The binder covers an exposed β-sheet on the ribonuclease P protein component from Oscillospiraceae. This surface offers a free strand edge flanked by arginines and lysines, and next to it a largely hydrophobic sheet face. The binder is a 74-residue minibinder with two strands and two helices.

Target sequence: MNKQPKPLTLTLNKEFRHAYYQGKSCATPYFILYLVRGRTGMRRYGITTSKKLGGAVQRNRARRLLRTAVWALADELPPGKDLVFVARERILSAKSPEVAAALRSALQRVQREPASGVSRRRGKPPAKKAAVPAGSGKEA

Starting binder sequence: VERFIDDEVDIEVEILDGGGASRRSIRSFLLRMYRTFTRYARRNAARGSAEARELADEQRRIAIAFRRQAERLQ

Predicted structure:
Amino acid sequence: MNKQPKPLTLTLNKEFRHAYYQGKSCATPYFILYLVRGRTGMRRYGITTSKKLGGAVQRNRARRLLRTAVWALADELPPGKDLVFVARERILSAKSPEVAAALRSALQRVQREPASGVSRRRGKPPAKKAAVPAGSGKEA
Amino acid sequence: VERFIDDEVDIEVEILDGGGASRRSIRSFLLRMYRTFTRYARRNAARGSAEARELADEQRRIAIAFRRQAERLQ
Repeated sequence: MNKQPKPLTLTLNKEFRHAYYQGKSCATPYFILYLVRGRTGMRRYGITTSKKLGGAVQRNRARRLLRTAVWALADELPPGKDLVFVARERILSAKSPEVAAALRSALQRVQREPASGVSRRRGKPPAKKAAVPAGSGKEA
Repeated sequence: VERFIDDEVDIEVEILDGGGASRRSIRSFLLRMYRTFTRYARRNAARGSAEARELADEQRRIAIAFRRQAERLQ
């Protein structure tokens, strides 16, 4: 039985300029981190891996790398927040310390960025390989 | 640690503050993320650019995956 069968009936409006910076988010070469208000006294996270990363082996590796980074930095995760990671293809070529370093940097940056997120840079820096479907999803 | 496999998106959820991953707490997280990513997708879809539409589509797929997993936790 569906507890919340609410249809996805979103009314579109013409507000623009928030594509990549709504809420608190930070893109890195290996993942996109979303920081979301959670429950007081809890720290929760979700790791999402898309079929676009490849098969089960690739998705499991991406997940493992992200989980390892999260556990390495567990004491640095903000209390009362929920985190969501969206894995990017580049993570498959990363080493564990690189992902952990990226997470540490992303946590600092995402907590400093304003939620209104008016384009921090016009034309957003394409970061070269980040054009591969990070928050953009273009090649997905 | 709870792991969910969807047709398009795999999701793994963990609660770090002891108590383990109760079914209720994991479901609460999944529903919150469904609503959050639905909101993100709606705002990006309203922007009209090709990049914003693609991001909105990705966020919508993620939102749907969260919702479907929450429904499976009964």

All structures here are predicted, and every binding outcome is computed from them rather than measured. Target residues are introduced by the word "target", and all others belong to the binder. Each round edits the parent sequence, meaning the best design so far, and is compared with it.

In the starting model, the binder's second strand and adjoining loops pair with the target's edge through the backbones of E8, D10, E12, E14 and L16, while acidic side chains reach nearby arginines. Helix 1 lays F29, M33, F37 and Y40 across the sheet face, and helix 2 adds I62 and F66.

Round 1 introduces S28E/Y40N/E58I, which is predicted to destabilize the complex greatly. In helix 1, E28 gains salt bridges to target R39 and R44, but N40 exchanges the tyrosine's packing against target Y34 for contact with target Q22. I58, in helix 2, makes no lasting contact. The binder shifts and R32 loses its salt bridge to target D82, so the new charge pairs apparently fail to cover the losses.

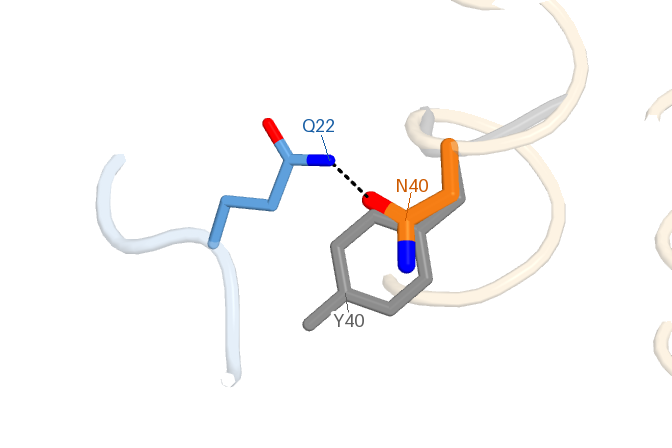
Y40N beside target Q22, with the old side chain in gray, the new one in orange and the target in blue. The close-ups each come from a single predicted structure, whose polar contacts are dashed; a bond that most other predictions lack is treated as absent in the text.

In round 2, D17K/T38I/E71S is strongly detrimental to predicted binding, and the binder cannot be placed reliably. The parent's loop residue D17 forms a salt bridge and a hydrogen bond with target R43, which a lysine would probably repel. Positions 38 and 71 have no consistent target contact in the parent, although edits there could affect the helices.

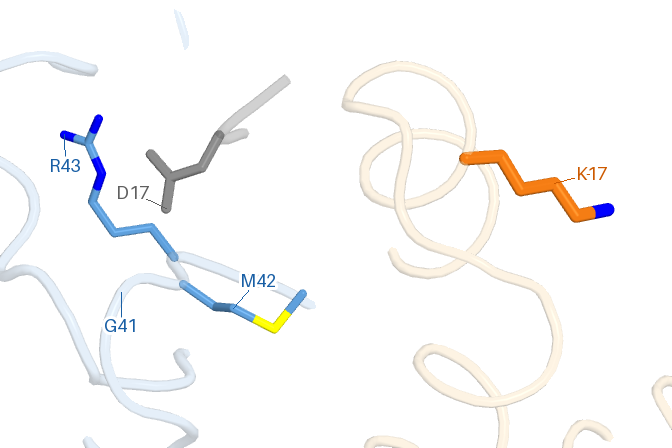
D17K overlaid on the parent pose, near target G41, M42 and R43.

Following E14K/R43H/L55F in round 3, the complex shows severely impaired binding in the prediction, with no dependable arrangement. In the parent, strand residue E14 hydrogen-bonds to target Y45 and W71, while helical R43 rests against target Q22 and L55 against target A19 and Y20. A lysine may be unwelcome along this basic edge, but the edits cannot be separated.

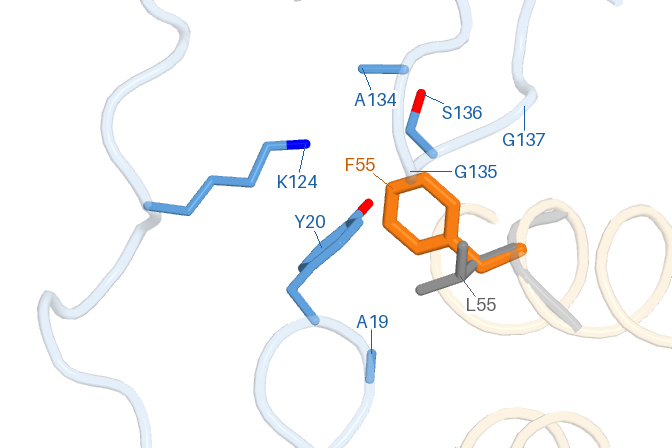
L55F overlaid on the parent pose, with target residues including A19 and Y20.

In round 4, R32K may render the binder more potent than the parent sequence, according to the prediction. The lysine, in helix 1, keeps the salt bridge to target D82 and the hydrogen bond to the backbone of target R37. It remains near target R44 but no longer lies close to target R39, so reduced repulsion is a plausible explanation, although the pose also shifts. R32K is carried forward.

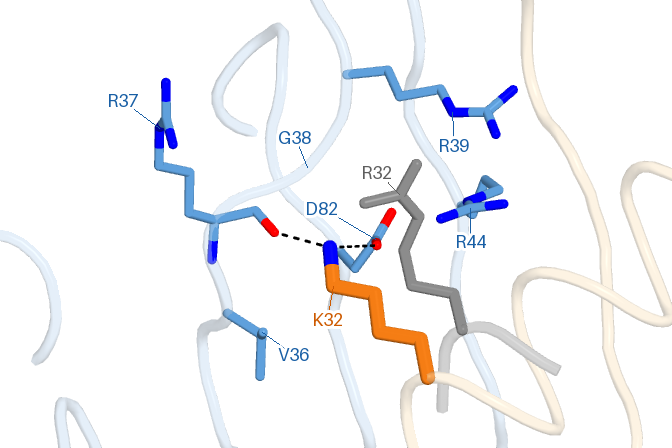
R32K among target R37, R39, R44 and D82.

Upon F29L/K32L/L55V in round 5, the complex is expected to form far less readily. L29 retains contact with target R44 and D82 but loses the ring's coverage of target Y45 and G46. L32 touches target V36 and gives up the lysine's salt bridge and hydrogen bond. New packing by V55 against target F16, A19 and Y20 appears insufficient to compensate.

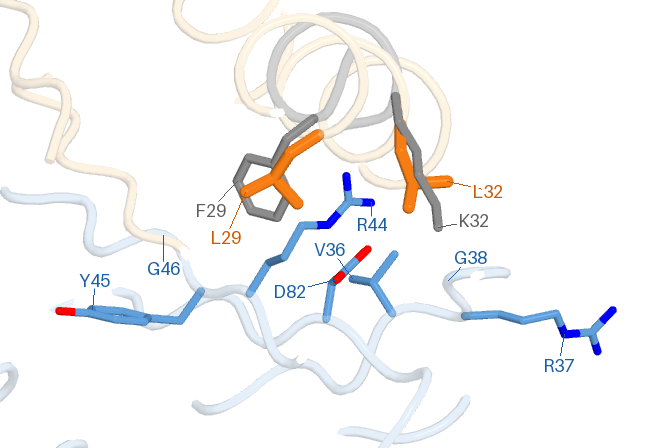
F29L and K32L with target V36, R44, Y45, G46 and D82.

In round 6, E51D seems to leave predicted affinity intact. Neither acid at this helix 2 position engages the target consistently, and shortening the side chain preserves its charge. The pose shifts, but the edit brings no clear gain and is not kept.

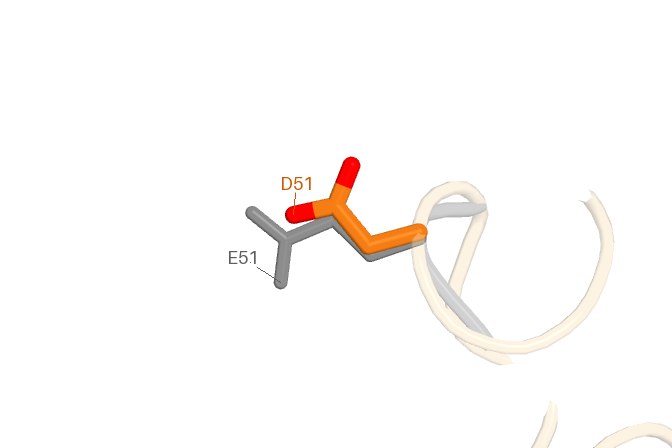
E51D, with no target residue near enough to be shown.

The computed outcome of S25Q/F29V/M33I, in round 7, is a much less stable complex. Q25 loses a hydrogen bond to target R44 and only grazes target M42. The packing of V29 shrinks to target R44 and that of I33 to target V84, while K32 loses its salt bridge. These β-branched replacements probably cover the sheet poorly and may also weaken helix 1.

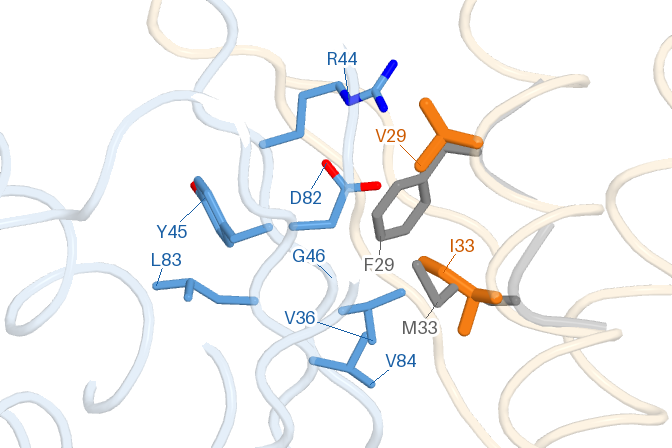
F29V and M33I over target V36, R44, Y45, G46, D82 and V84.

For modelled binding, V13I/Y40N/R47Q in round 8 is detrimental. Strand position 13 and helix position 47 make only glancing contacts before and after. The clearest local change is that N40 scarcely reaches target Y34, against which the tyrosine packs. As in round 1, this suggests that the ring is useful, though Y40N is not isolated.

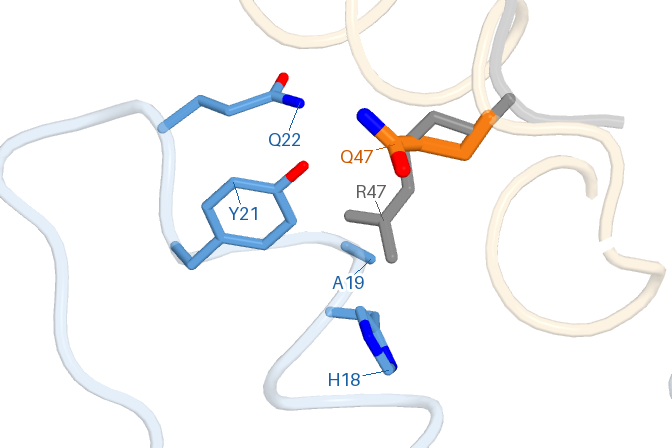
R47Q near target H18, A19, Y21 and Q22.

After V9I/F37E/L55A in round 9, predicted binding is greatly impaired, and no reliable pose emerges. In the parent, V9 sits against target T48 and S50, F37 lies on target Y34 and V84, and L55 is peripheral. Burying a carboxylate in the hydrophobic site of F37 is a likely cost, though the other edits may contribute.

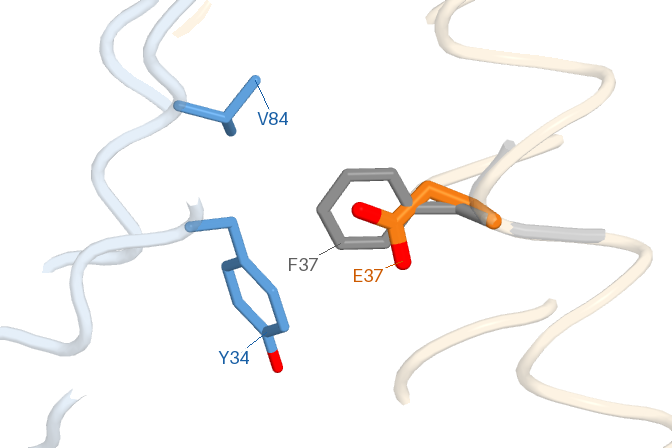
F37E overlaid on the parent pose, facing target Y34 and V84.

In round 10, R3I/I15A/T36Y is predicted to make the binder more potent. In the first strand, I3 gives up a hydrogen bond to target N60 but still packs against target R63, now without a like charge. Y36 rests on target V36, which threonine hardly reaches, whereas A15 loses most of its contact with target R44. The binder shifts, and E12 gains a hydrogen bond to target Y45. Relieved repulsion and fuller packing may both help, and all three edits are carried forward.

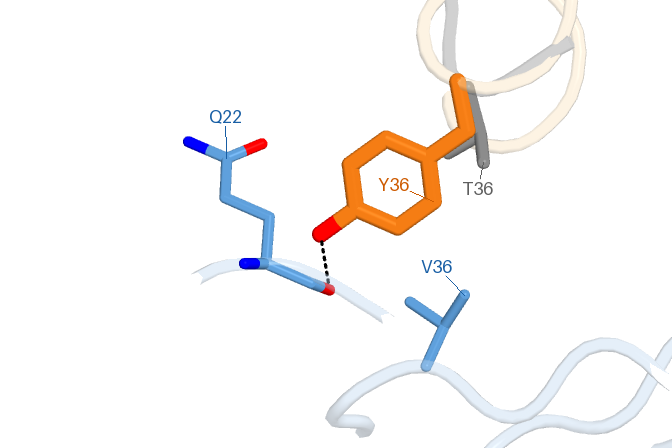
T36Y beside target Q22 and V36.

With Q59E in round 11, the complex is expected to form about as readily as before. Glutamate preserves the hydrogen bond from helix 2 to target Y34 and adds some packing there. Either side chain can accept a bond from the tyrosine hydroxyl, which may explain the tolerance. The parent sequence is retained.

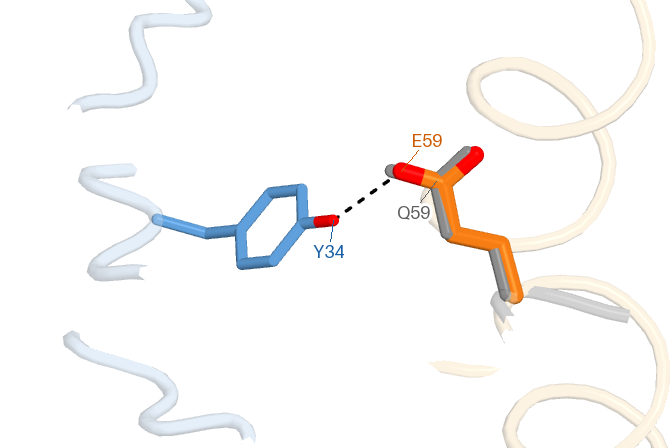
Q59E next to target Y34.

In round 12, E8D/M33L/E51D appears to leave computed affinity essentially unchanged. D8 keeps the loop's backbone hydrogen bond to target K51 but loses the salt bridge and packing. L33 holds target V84 while releasing target V36 and D82, and D51 stays off the interface. Hydrogen bonds from D6 to target R59 and from S25 to target R44 also disappear, suggesting that these contacts are dispensable here. The edits are not adopted.

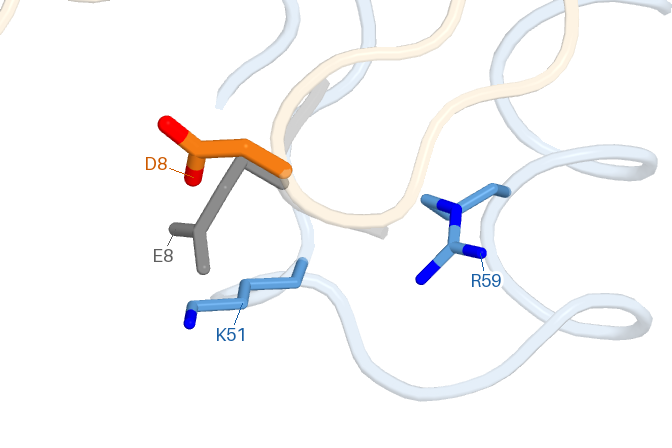
E8D with target K51 and R59.

Round 13 tests A46W, which leaves the predicted stability of the complex about the same. Neither residue at this helix 1 site makes a persistent target contact, so the large ring adds no evident interface. L16 loses contact with target V70 at no apparent cost, and the parent sequence stands.

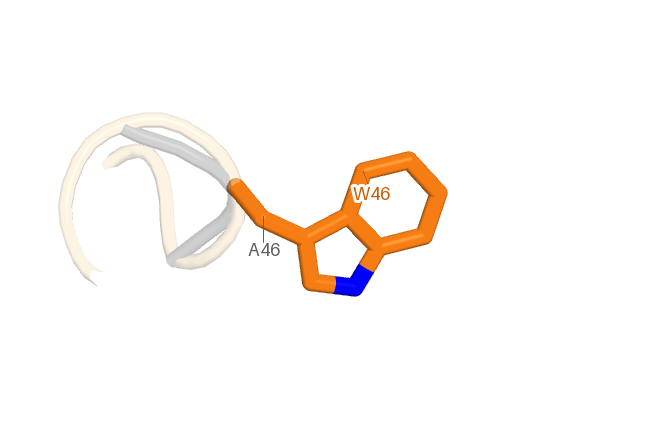
A46W, with no target residue within drawing distance.

As far as predicted binding goes, V9F/F29M/Y36L in round 14 is highly detrimental. F9 keeps contact with target S50 but loses target T48, and M29 no longer covers target G46. L36 still reaches target V36 and adds target Y34. Because glycine leaves the sheet backbone exposed, a flat ring at position 29 may fit better than a flexible chain, although the strand edit could matter as much.

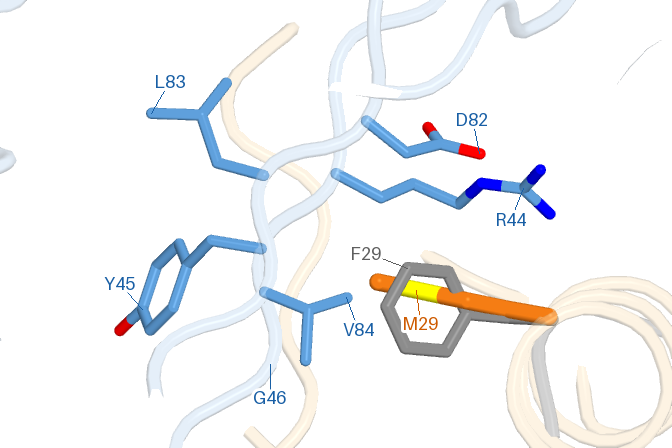
F29M over target R44, Y45, G46 and D82.

Following V9A in round 15, the modelled complex shows sharply impaired binding. Alanine still touches target S50 but falls short of target T48. Nearby, E8 loses its side-chain contacts with target K51, and D6 its bond to target R59. Those loop losses are tolerated in round 12, which points to the valine itself. Its branched side chain probably both fills the space at target T48 and favors the extended backbone needed for strand pairing.

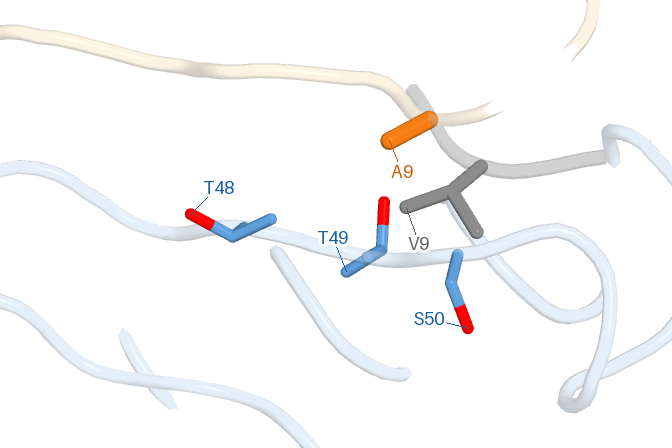
V9A alongside target T48, T49 and S50.

In round 16, D17W/F29Y/Y40I is predicted to render the binder less potent. W17 lies against target R43 without the aspartate's salt bridge or hydrogen bond. Y29 preserves the ring's packing and adds hydrogen bonds to the backbone of target G46 and L83, while I40 still contacts target Y34. The lost charge pair may be responsible, but the cost of burying a hydroxyl or removing the ring at position 40 cannot be excluded.

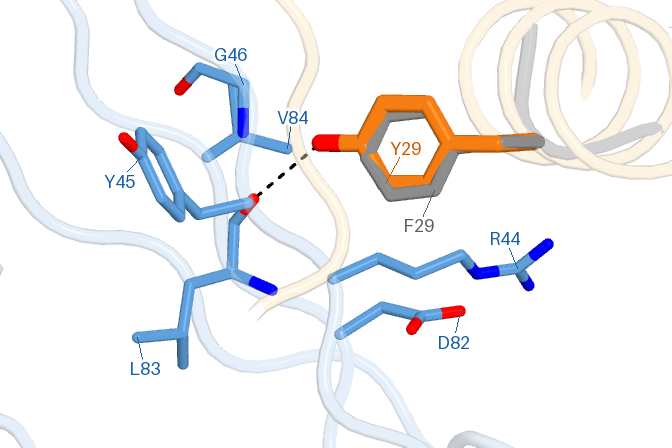
F29Y among target R44, Y45, G46, D82 and L83.

Upon F37L in round 17, the complex is computed to form less readily. Leucine maintains contact with target Y34 but loses target V84 and V86. Since the replacement is also nonpolar, this single edit suggests that the patch needs the breadth of the phenyl ring as well as its hydrophobicity.

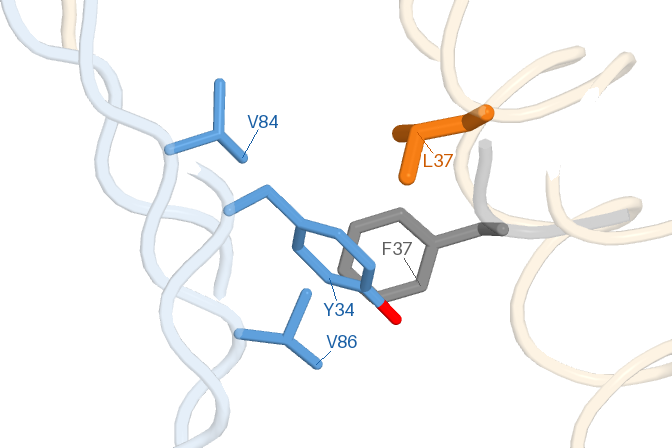
F37L facing target Y34, V84 and V86.

In round 18, E8Y/E12M/Y40W seems to diminish predicted affinity drastically, leaving the binder's placement uncertain. The parent's E12 forms salt bridges with target R63 and R67 and a hydrogen bond with target Y45, a network that methionine cannot reproduce. E8Y removes another acid, near target K51, and Y40W enlarges the ring beside target Y34. Since the E8 salt bridge is expendable in round 12, losing E12 is a plausible cause, though the added bulk may also interfere.

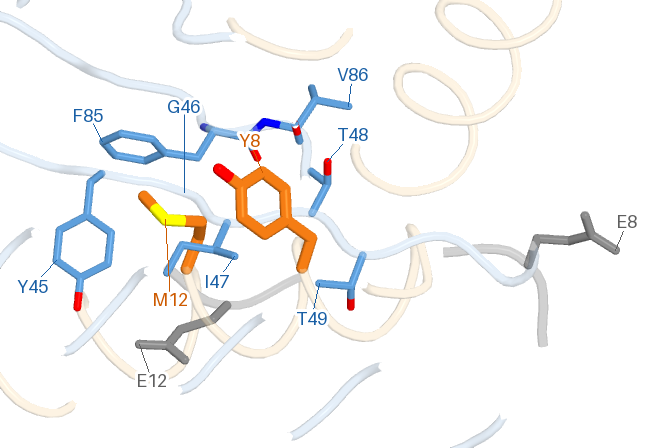
E12M and E8Y overlaid on the parent pose, along target Y45 to T49.

The predicted outcome of E8D/S25R/K32R, in round 19, is a less stable complex. D8 again loses its salt bridge, and R25 gives up the serine's hydrogen bonds to target R44. R32 keeps its pairing with target D82 but once more approaches target R39. In agreement with round 4, extra arginine seems poorly suited to this basic patch.

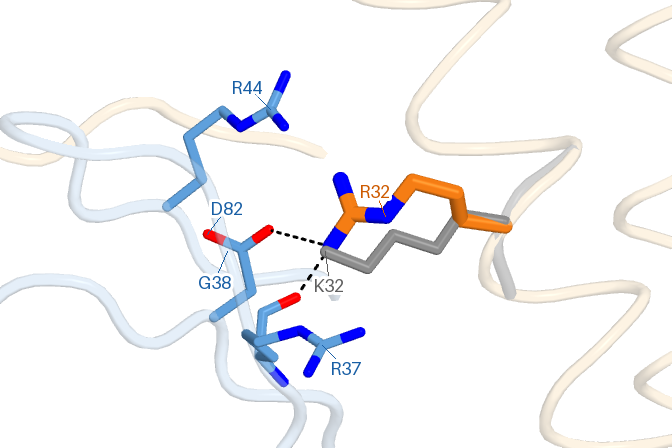
K32R with target R37, G38, R44 and D82.

The best design overall is the parent sequence from round 10, which carries R3I/I15A/R32K/T36Y and is predicted to bind far better than the starting design, with a confidently modelled interface.

Final binder sequence: VEIFIDDEVDIEVEALDGGGASRRSIRSFLLKMYRYFTRYARRNAARGSAEARELADEQRRIAIAFRRQAERLQ

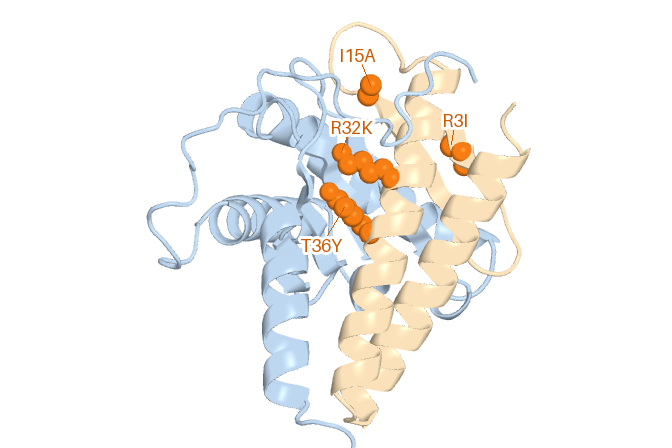
The final complex, with the target in pale blue, the binder in pale orange and side chains that differ from the start as orange spheres.

The predictions favor a binder that pairs a strand with the edge running from target R43 to K51 and meets the surrounding positive charge with acids. D10 faces target R59, E12 bridges target R63 and R67, and D17 engages target R43, while E14 and L16 lie against target Y45 and W71. Support for these residues comes from modelled contacts and, for some, combined edits. The preference for valine over alanine at position 9, against target T48, rests on a single edit.

On the sheet face, the models favor phenylalanine at position 29, over target G46, and at position 37, across target Y34, V84 and V86. Tyrosines at 36 and 40, methionine or leucine at 33, and the nonpolar I62 and F66 complete the cover. Lysine is preferred to arginine at position 32 as the partner of target D82, and an uncharged side chain appears suitable at position 3. The predictions argue against shrinking V9, F29 or F37, putting charge into the hydrophobic patch, removing the acids at 12, 14 and 17, or adding basic side chains beside the target's arginines.